The surface that this nanobody covers on its target, a DUF5615 domain-containing protein from Ginsengibacter hankyongi, spans a helix, several strands and nearby loops. It mixes hydrophobic side chains with lysines and arginines.

Target sequence: MIMQTFTIVIDVGVGRVIEEWLSQQGYNIIAISKVNPEMTDYDIIQMANKEDAIIITMDKDFGELVFKTHLPHKGILLLRLDDAVSEEKLSAIQNILPDYLAQIQNHFSVYQNGKLRIRNYTNE

Starting nanobody: QVQLVESGGGLVQAGGSLRLSCAASGRTSDIKTMGWFRQAPGKERESVAAIGWSDDFTHYADSVKGRFTISRDNSKNTVYLQMNSLKPEDTAVYYCAATNIDFDFDPEDFDYWGQGTQVTVSS

The predicted pose of the binder on its target:
Amino acid sequence: MIMQTFTIVIDVGVGRVIEEWLSQQGYNIIAISKVNPEMTDYDIIQMANKEDAIIITMDKDFGELVFKTHLPHKGILLLRLDDAVSEEKLSAIQNILPDYLAQIQNHFSVYQNGKLRIRNYTNE
Amino acid sequence: QVQLVESGGGLVQAGGSLRLSCAASGRTSDIKTMGWFRQAPGKERESVAAIGWSDDFTHYADSVKGRFTISRDNSKNTVYLQMNSLKPEDTAVYYCAATNIDFDFDPEDFDYWGQGTQVTVSS
């Protein structure tokens, strides 16, 4: 049986509670903390491209890299959550992914100040 | 709570250059992104360029890439737009704006706006 399973790359700092919840939802999870926590943002994007995966991160360096270099990617969700505890991070993901996963694919998206902003162009 | 004051507009011949400045004052600690926008008569306001307040983010509209450069001087709470190789199509009122959202260049997301400065490019 071949299943279409969405793969999600989880950057360091997002948290294990979120990784576990996403796995329970049936996503294929690649946690950078387990693979190689010292991977560069460039290398993470290249790996996610090979896996046809979106990246979830709290590190705005991904935005700086993508907008500076125009690197192609398969979707990046940046969570800008000031001083959030694990429950707040999880709540944000639970409110975003079920409804917006398809729209996040191939787009740079920011969740900040209670709003999800999906940029209205796709990179290549 | 944030005040934005533009300067540097004027009349210039095609092919010329202008440098716009935008000084921010007041409660500037919440600013994440500053932007330049423009509106020509009968047209919608459009993004020109955006810059992150404390990171390396920049964004340019396709129509200005290679001709305009956005920069900042945080010690003066000021953002600049260097406009080179100006064309008559660049004629517009130019607005400085600020938002508390990272990596933004959509005018609907900007909360604070300057008064605007006129740029007129003659042929």

Both the complexes and the binding outcomes drawn from them are computed predictions, not measurements. Numbering runs sequentially along each chain, without an antibody scheme.

At the start, the binder's CDR2 meets the target's helix at K60, E64 and F67, while CDR3 reaches from that helix across the strands to R117 and R119. Each candidate makes changes to the parent, the best binder design so far.

Candidate 1 changes N to D at position 100, I to M at 101 and D to I at 106, all in CDR3, and ranks far lower. In the parent, N100 makes a backbone hydrogen bond to the target's N113, I101 only grazes the surface, and D106 has no steady partner. The candidate has no reliable pose, so contacts cannot show which change is responsible.

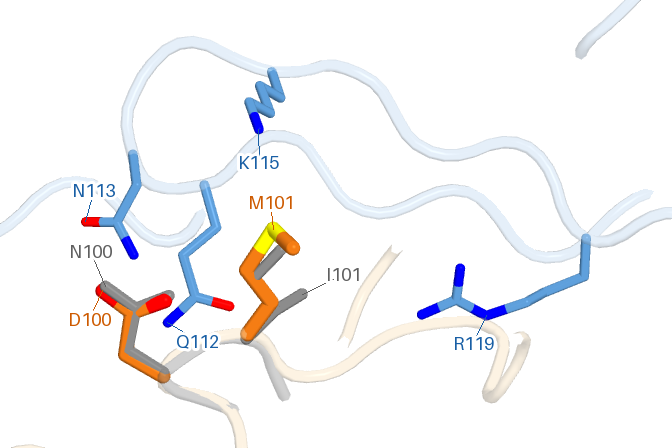
N to D at 100 and I to M at 101, overlaid on the parent's pose, with old side chains gray, new ones orange, and target Q112, N113, K115 and R119 blue. The close-ups each come from a single predicted structure, whose polar contacts are dashed; the description keeps to bonds found in a majority of the models.

Candidate 2 changes N to D at position 100, D to L at 104 and D to I at 106, and ranks higher. D100 keeps the bond to the target's N113 and adds a salt bridge to K115. Position 104 trades a salt bridge with the target's R119 for packing against R117, while I106 settles against R119. Arginine offers a carbon stem as well as a charge, which may explain why hydrophobic neighbors suit it. All three changes carry forward.

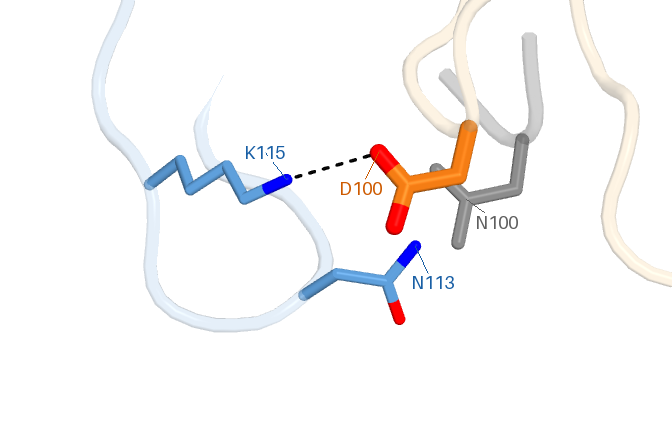
N to D at 100, beside target N113 and K115.

Candidate 3, with F to Y at position 103, L to F at 104 and F to G at 105, is far less likely to bind, by the model. The parent's F103 nestles between the target's helix and its strand residues L78, F108 and V110. A hydroxyl may fit poorly there, and glycine removes the ring that rests on the target's Y121, but no dependable pose emerges to check either idea.

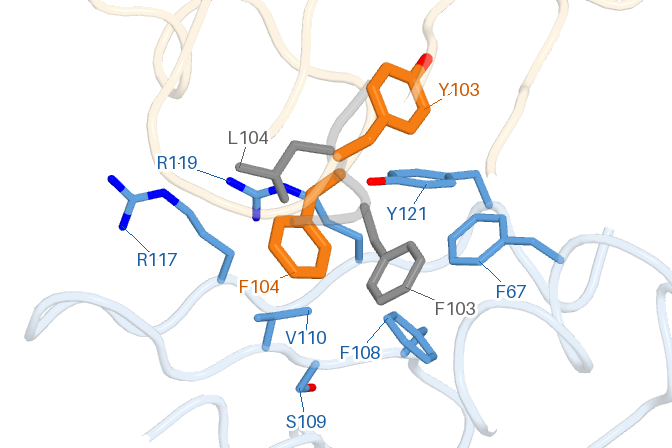
F to Y at 103 and L to F at 104, on the parent's pose near target F67, F108 and R117.

Candidate 4 changes H to W at position 59, L to M at 104 and F to Y at 110. It ranks higher and becomes the parent. In CDR2, W59 exchanges histidine's contact with the target's F67 for a hydrogen bond to the backbone of Y121. The flexible M104 reaches the target's V110 as well as R117, while the binder's position 110 has no lasting contact before or after. Either new interaction could contribute.

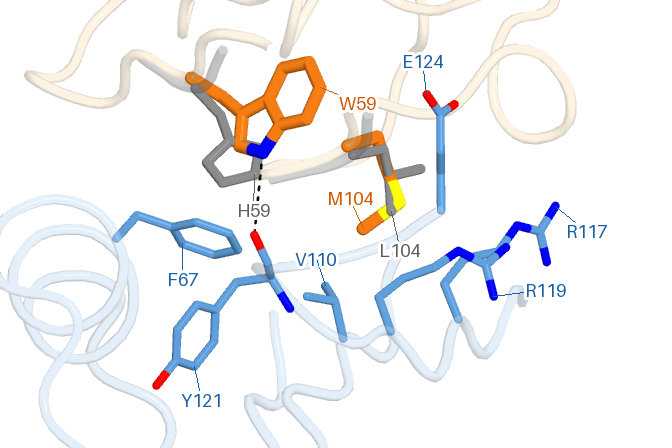
L to M at 104 and H to W at 59, with target F67, V110, R117 and Y121.

Candidate 5 changes only D to S at position 102 and ranks far lower. In the parent's CDR3, D102 forms salt bridges with the target's K60 and R80 and hydrogen bonds with Q112. Serine is shorter and uncharged, and the model can no longer place the binder with confidence, suggesting that this carboxylate anchors the loop.

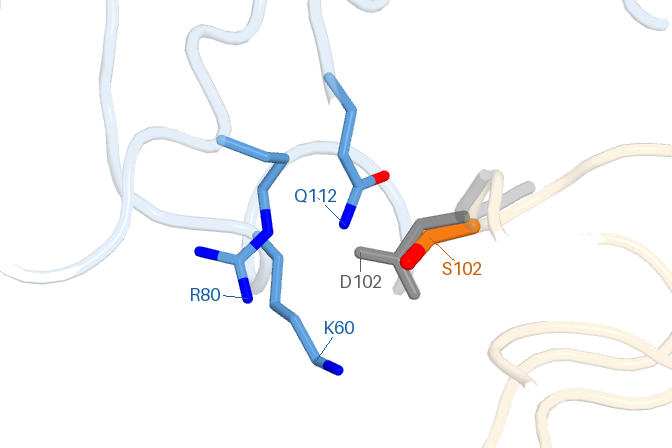
D to S at 102, on the parent's pose beside target K60, R80 and Q112.

Candidate 6 combines D to E at position 55, D to T at 102 and D to N at 111. By the model, it is much less likely to bind, and its placement is uncertain. The parent's D55 pairs with the target's K60, and its D111 with K115. Losing the charge at 102 could be explanation enough, so the other changes cannot be judged.

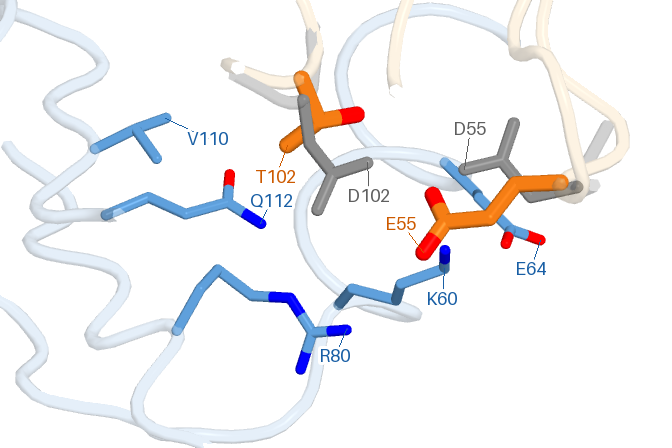
D to T at 102 and D to E at 55, on the parent's pose near target K60, E64 and R80.

Candidate 7, S to E at position 54 in CDR2, ranks about level with the parent. Serine only brushes the target's K60, and glutamate finds no stable partner. An opposite charge nearby evidently does not guarantee a salt bridge. The parent keeps its serine.

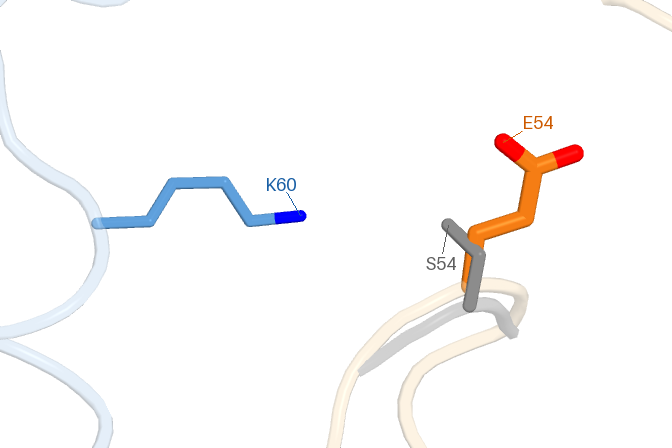
S to E at 54, near target K60.

Candidate 8 changes I to L at position 101 and ranks lower. Both isomers lie against the target's K115 and R117, but leucine touches Q112 instead of V110, and the neighboring D100 stops packing against the target's N113. Moving the side chain's branch point may cost a useful hydrophobic fit.

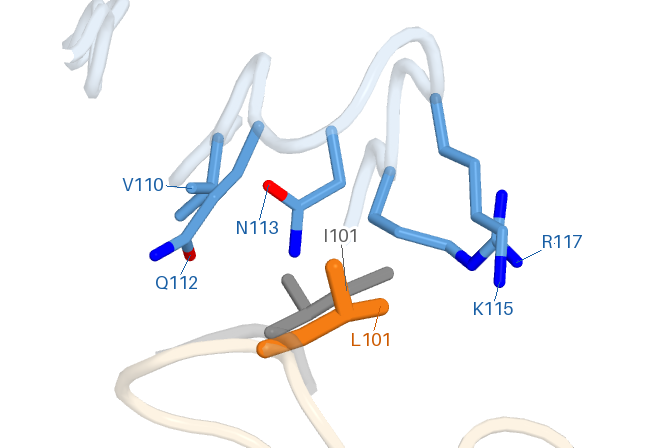
I to L at 101, among target V110, Q112, K115 and R117.

Candidate 9 brings D to E at position 56, F to W at 105 and D to H at 109, and ranks far lower. The parent's D56 sits near the target's like-charged E64, F105 lies against F67, Y121 and E124, and D109 bridges R117 and R119. A bulkier ring or the lost charge at 109 could be to blame, but without a trustworthy pose the cause stays open.

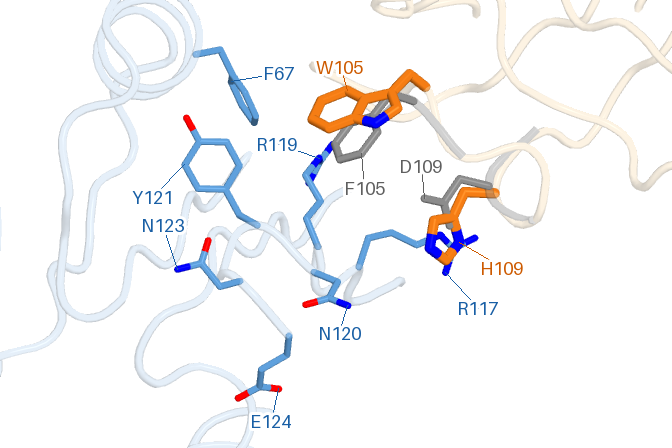
F to W at 105 and D to H at 109, with target F67, R117, R119 and Y121.

Candidate 10, I to M at position 101, is more likely to bind, by the model. Methionine retains the target's V110, K115 and R117 and also reaches Q112, perhaps because an unbranched chain molds more easily to the strands. Elsewhere, the binder's F103 gains a backbone hydrogen bond to Y121. This is the new parent. Candidate 1 contains the same change, showing how much its company can matter.

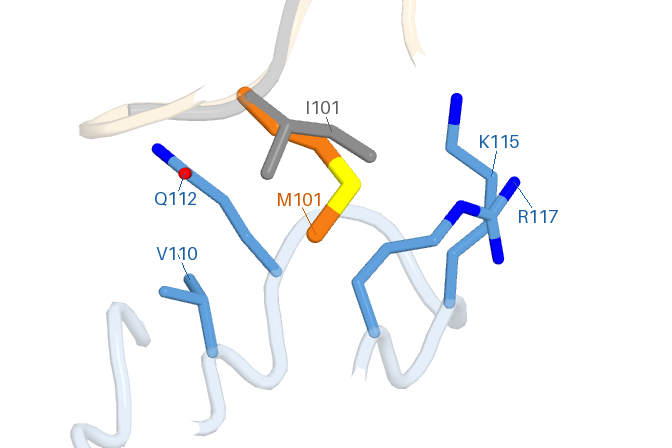
I to M at 101, among target V110, Q112, K115 and R117.

Candidate 11 changes D to N at position 100, F to L at 105 and D to N at 109, and ranks far below the parent. The amides still touch the target's N113 and R117, but their salt bridges to K115, R117 and R119 are gone. L105 keeps the target's F67 while swapping Y121 for R119. Lost charge pairing is a plausible cause, though the missing ring may share the blame.

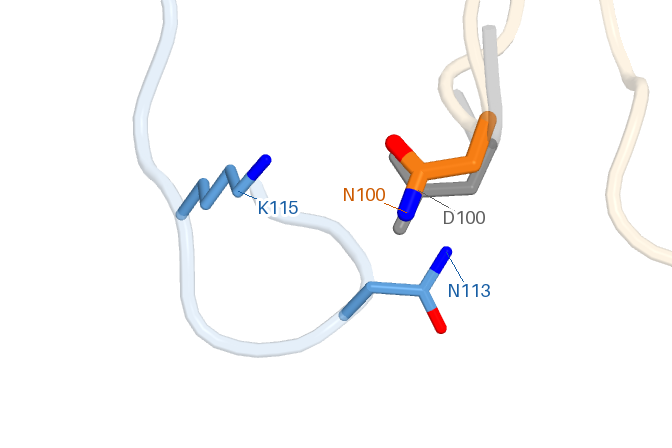
D to N at 100, beside target N113 and K115.

Candidate 12 carries D to G at position 100, D to S at 102 and D to Y at 111. It ranks far lower and finds no settled pose. The changes remove acids that pair with the target's K60, R80 and K115. Since serine at 102 is already very costly alone, this says little about the other positions.

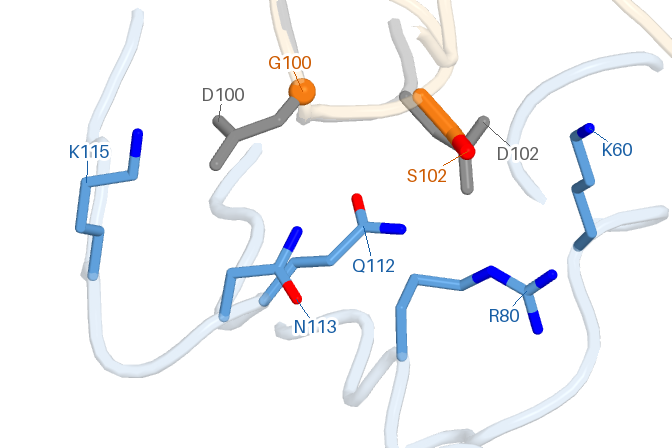
D to S at 102 and D to G at 100, on the parent's pose near target K60, R80 and K115.

In candidate 13, F to V at position 103 makes binding far less likely, by the model. Valine still touches the target's K60 and L78 but loses G63, E64, F67 and F108. The binder's W59 and I106 pick up contact with F67 without rescuing the design. Hydrophobicity alone seems insufficient here: the side chain must also fill the space.

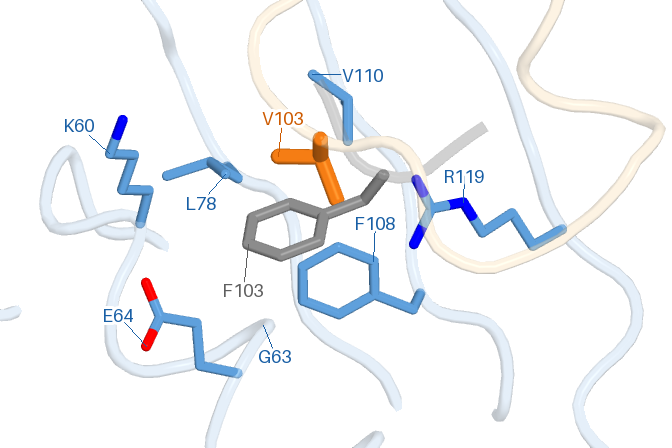
F to V at 103, with target K60, G63, E64, L78 and F108.

Candidate 14 changes D to N at position 100, M to L at 104 and F to S at 105, and ranks much lower. It gives up an acid facing the target's K115, the methionine reaching V110, and the ring against F67 and Y121. With no convincing pose, these losses cannot be weighed separately.

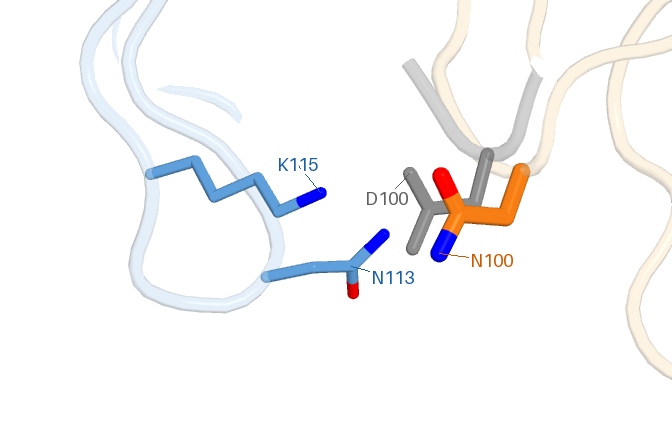
D to N at 100, with target N113 and K115.

Candidate 15, D to A at position 102, ranks far lower and cannot be placed reliably. A methyl group cannot pair with the target's K60 and R80 or hydrogen bond to Q112. Alanine and serine fare alike, which points to a need for the carboxylate itself.

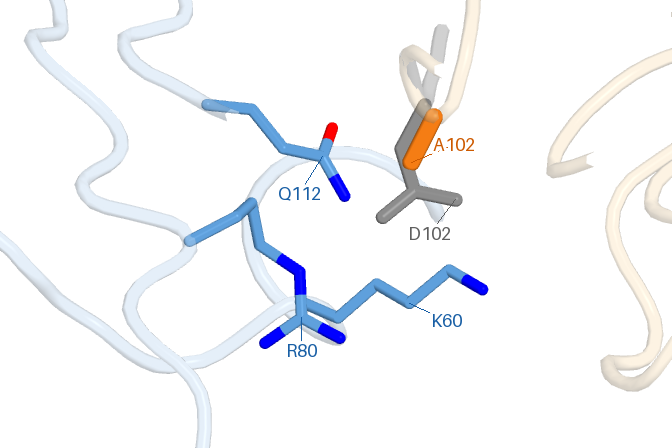
D to A at 102, on the parent's pose beside target K60, R80 and Q112.

Candidate 16 changes D to G at position 55 and M to L at both 101 and 104. The model finds it far less likely to bind and leaves its pose unresolved. Glycine cannot keep the salt bridge to the target's K60. Both methionines touch the target's V110, which earlier leucines at these positions miss, so poorer packing may add to the damage.

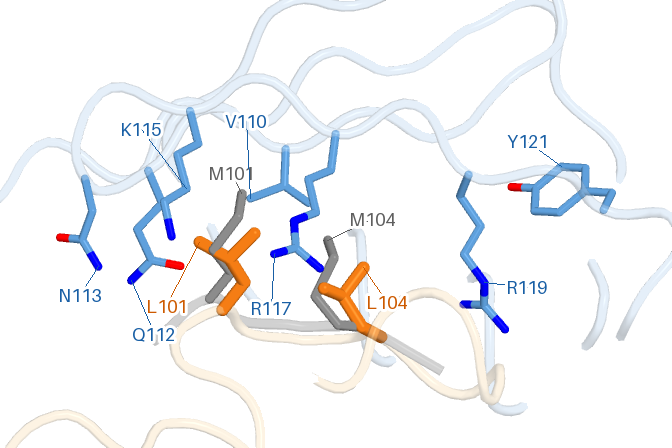
M to L at 101 and 104, near target V110, Q112, K115 and R117.

Candidate 17 changes F to Y at position 57, M to I at 101 and M to L at 104, and ranks far lower. Y57 keeps the target's E64 but loses F67, L104 loses the target's V110, and the binder's D111 no longer bridges to K115. I101 touches the same residues as methionine here, so any difference between them presumably lies in finer fit. No single change can be assigned the drop.

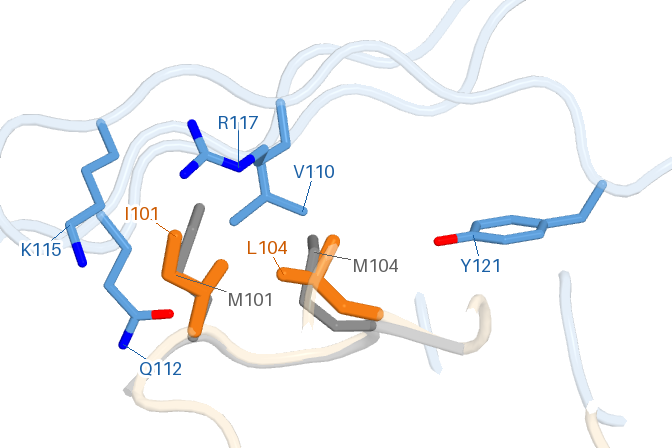
M to I at 101 and M to L at 104, near target V110, Q112, K115 and R117.

The best design overall is candidate 10, which ranks far above the start and has a confidently predicted interface. It differs from the start by W59, D100, M101, M104, I106 and Y110.

Final sequence: QVQLVESGGGLVQAGGSLRLSCAASGRTSDIKTMGWFRQAPGKERESVAAIGWSDDFTWYADSVKGRFTISRDNSKNTVYLQMNSLKPEDTAVYYCAATDMDFMFIPEDYDYWGQGTQVTVSS

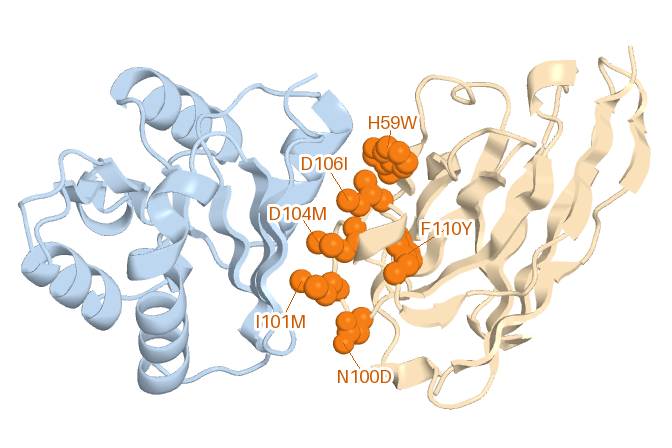
The whole final complex, with the target pale blue, the binder pale orange and side chains that differ from the start as orange spheres.

Against this target, the predictions favor a binder whose CDR3 carries most of the interface. The clearest preferences are aspartate at 102, between the target's K60 and R80, and phenylalanine at 103, filling the space between helix and strands. At 101, methionine is preferred to isoleucine, and isoleucine to leucine.

Grouped changes give less direct support for acids at 100, 109 and 111 facing the target's K115, R117 and R119, and for hydrophobic packing from the binder's M104, F105 and I106. In CDR2, D55 and F57 lie against the helix. The predictions argue against neutralizing the paired acids, shrinking the rings at 103 and 105, or putting branched side chains in place of the methionines.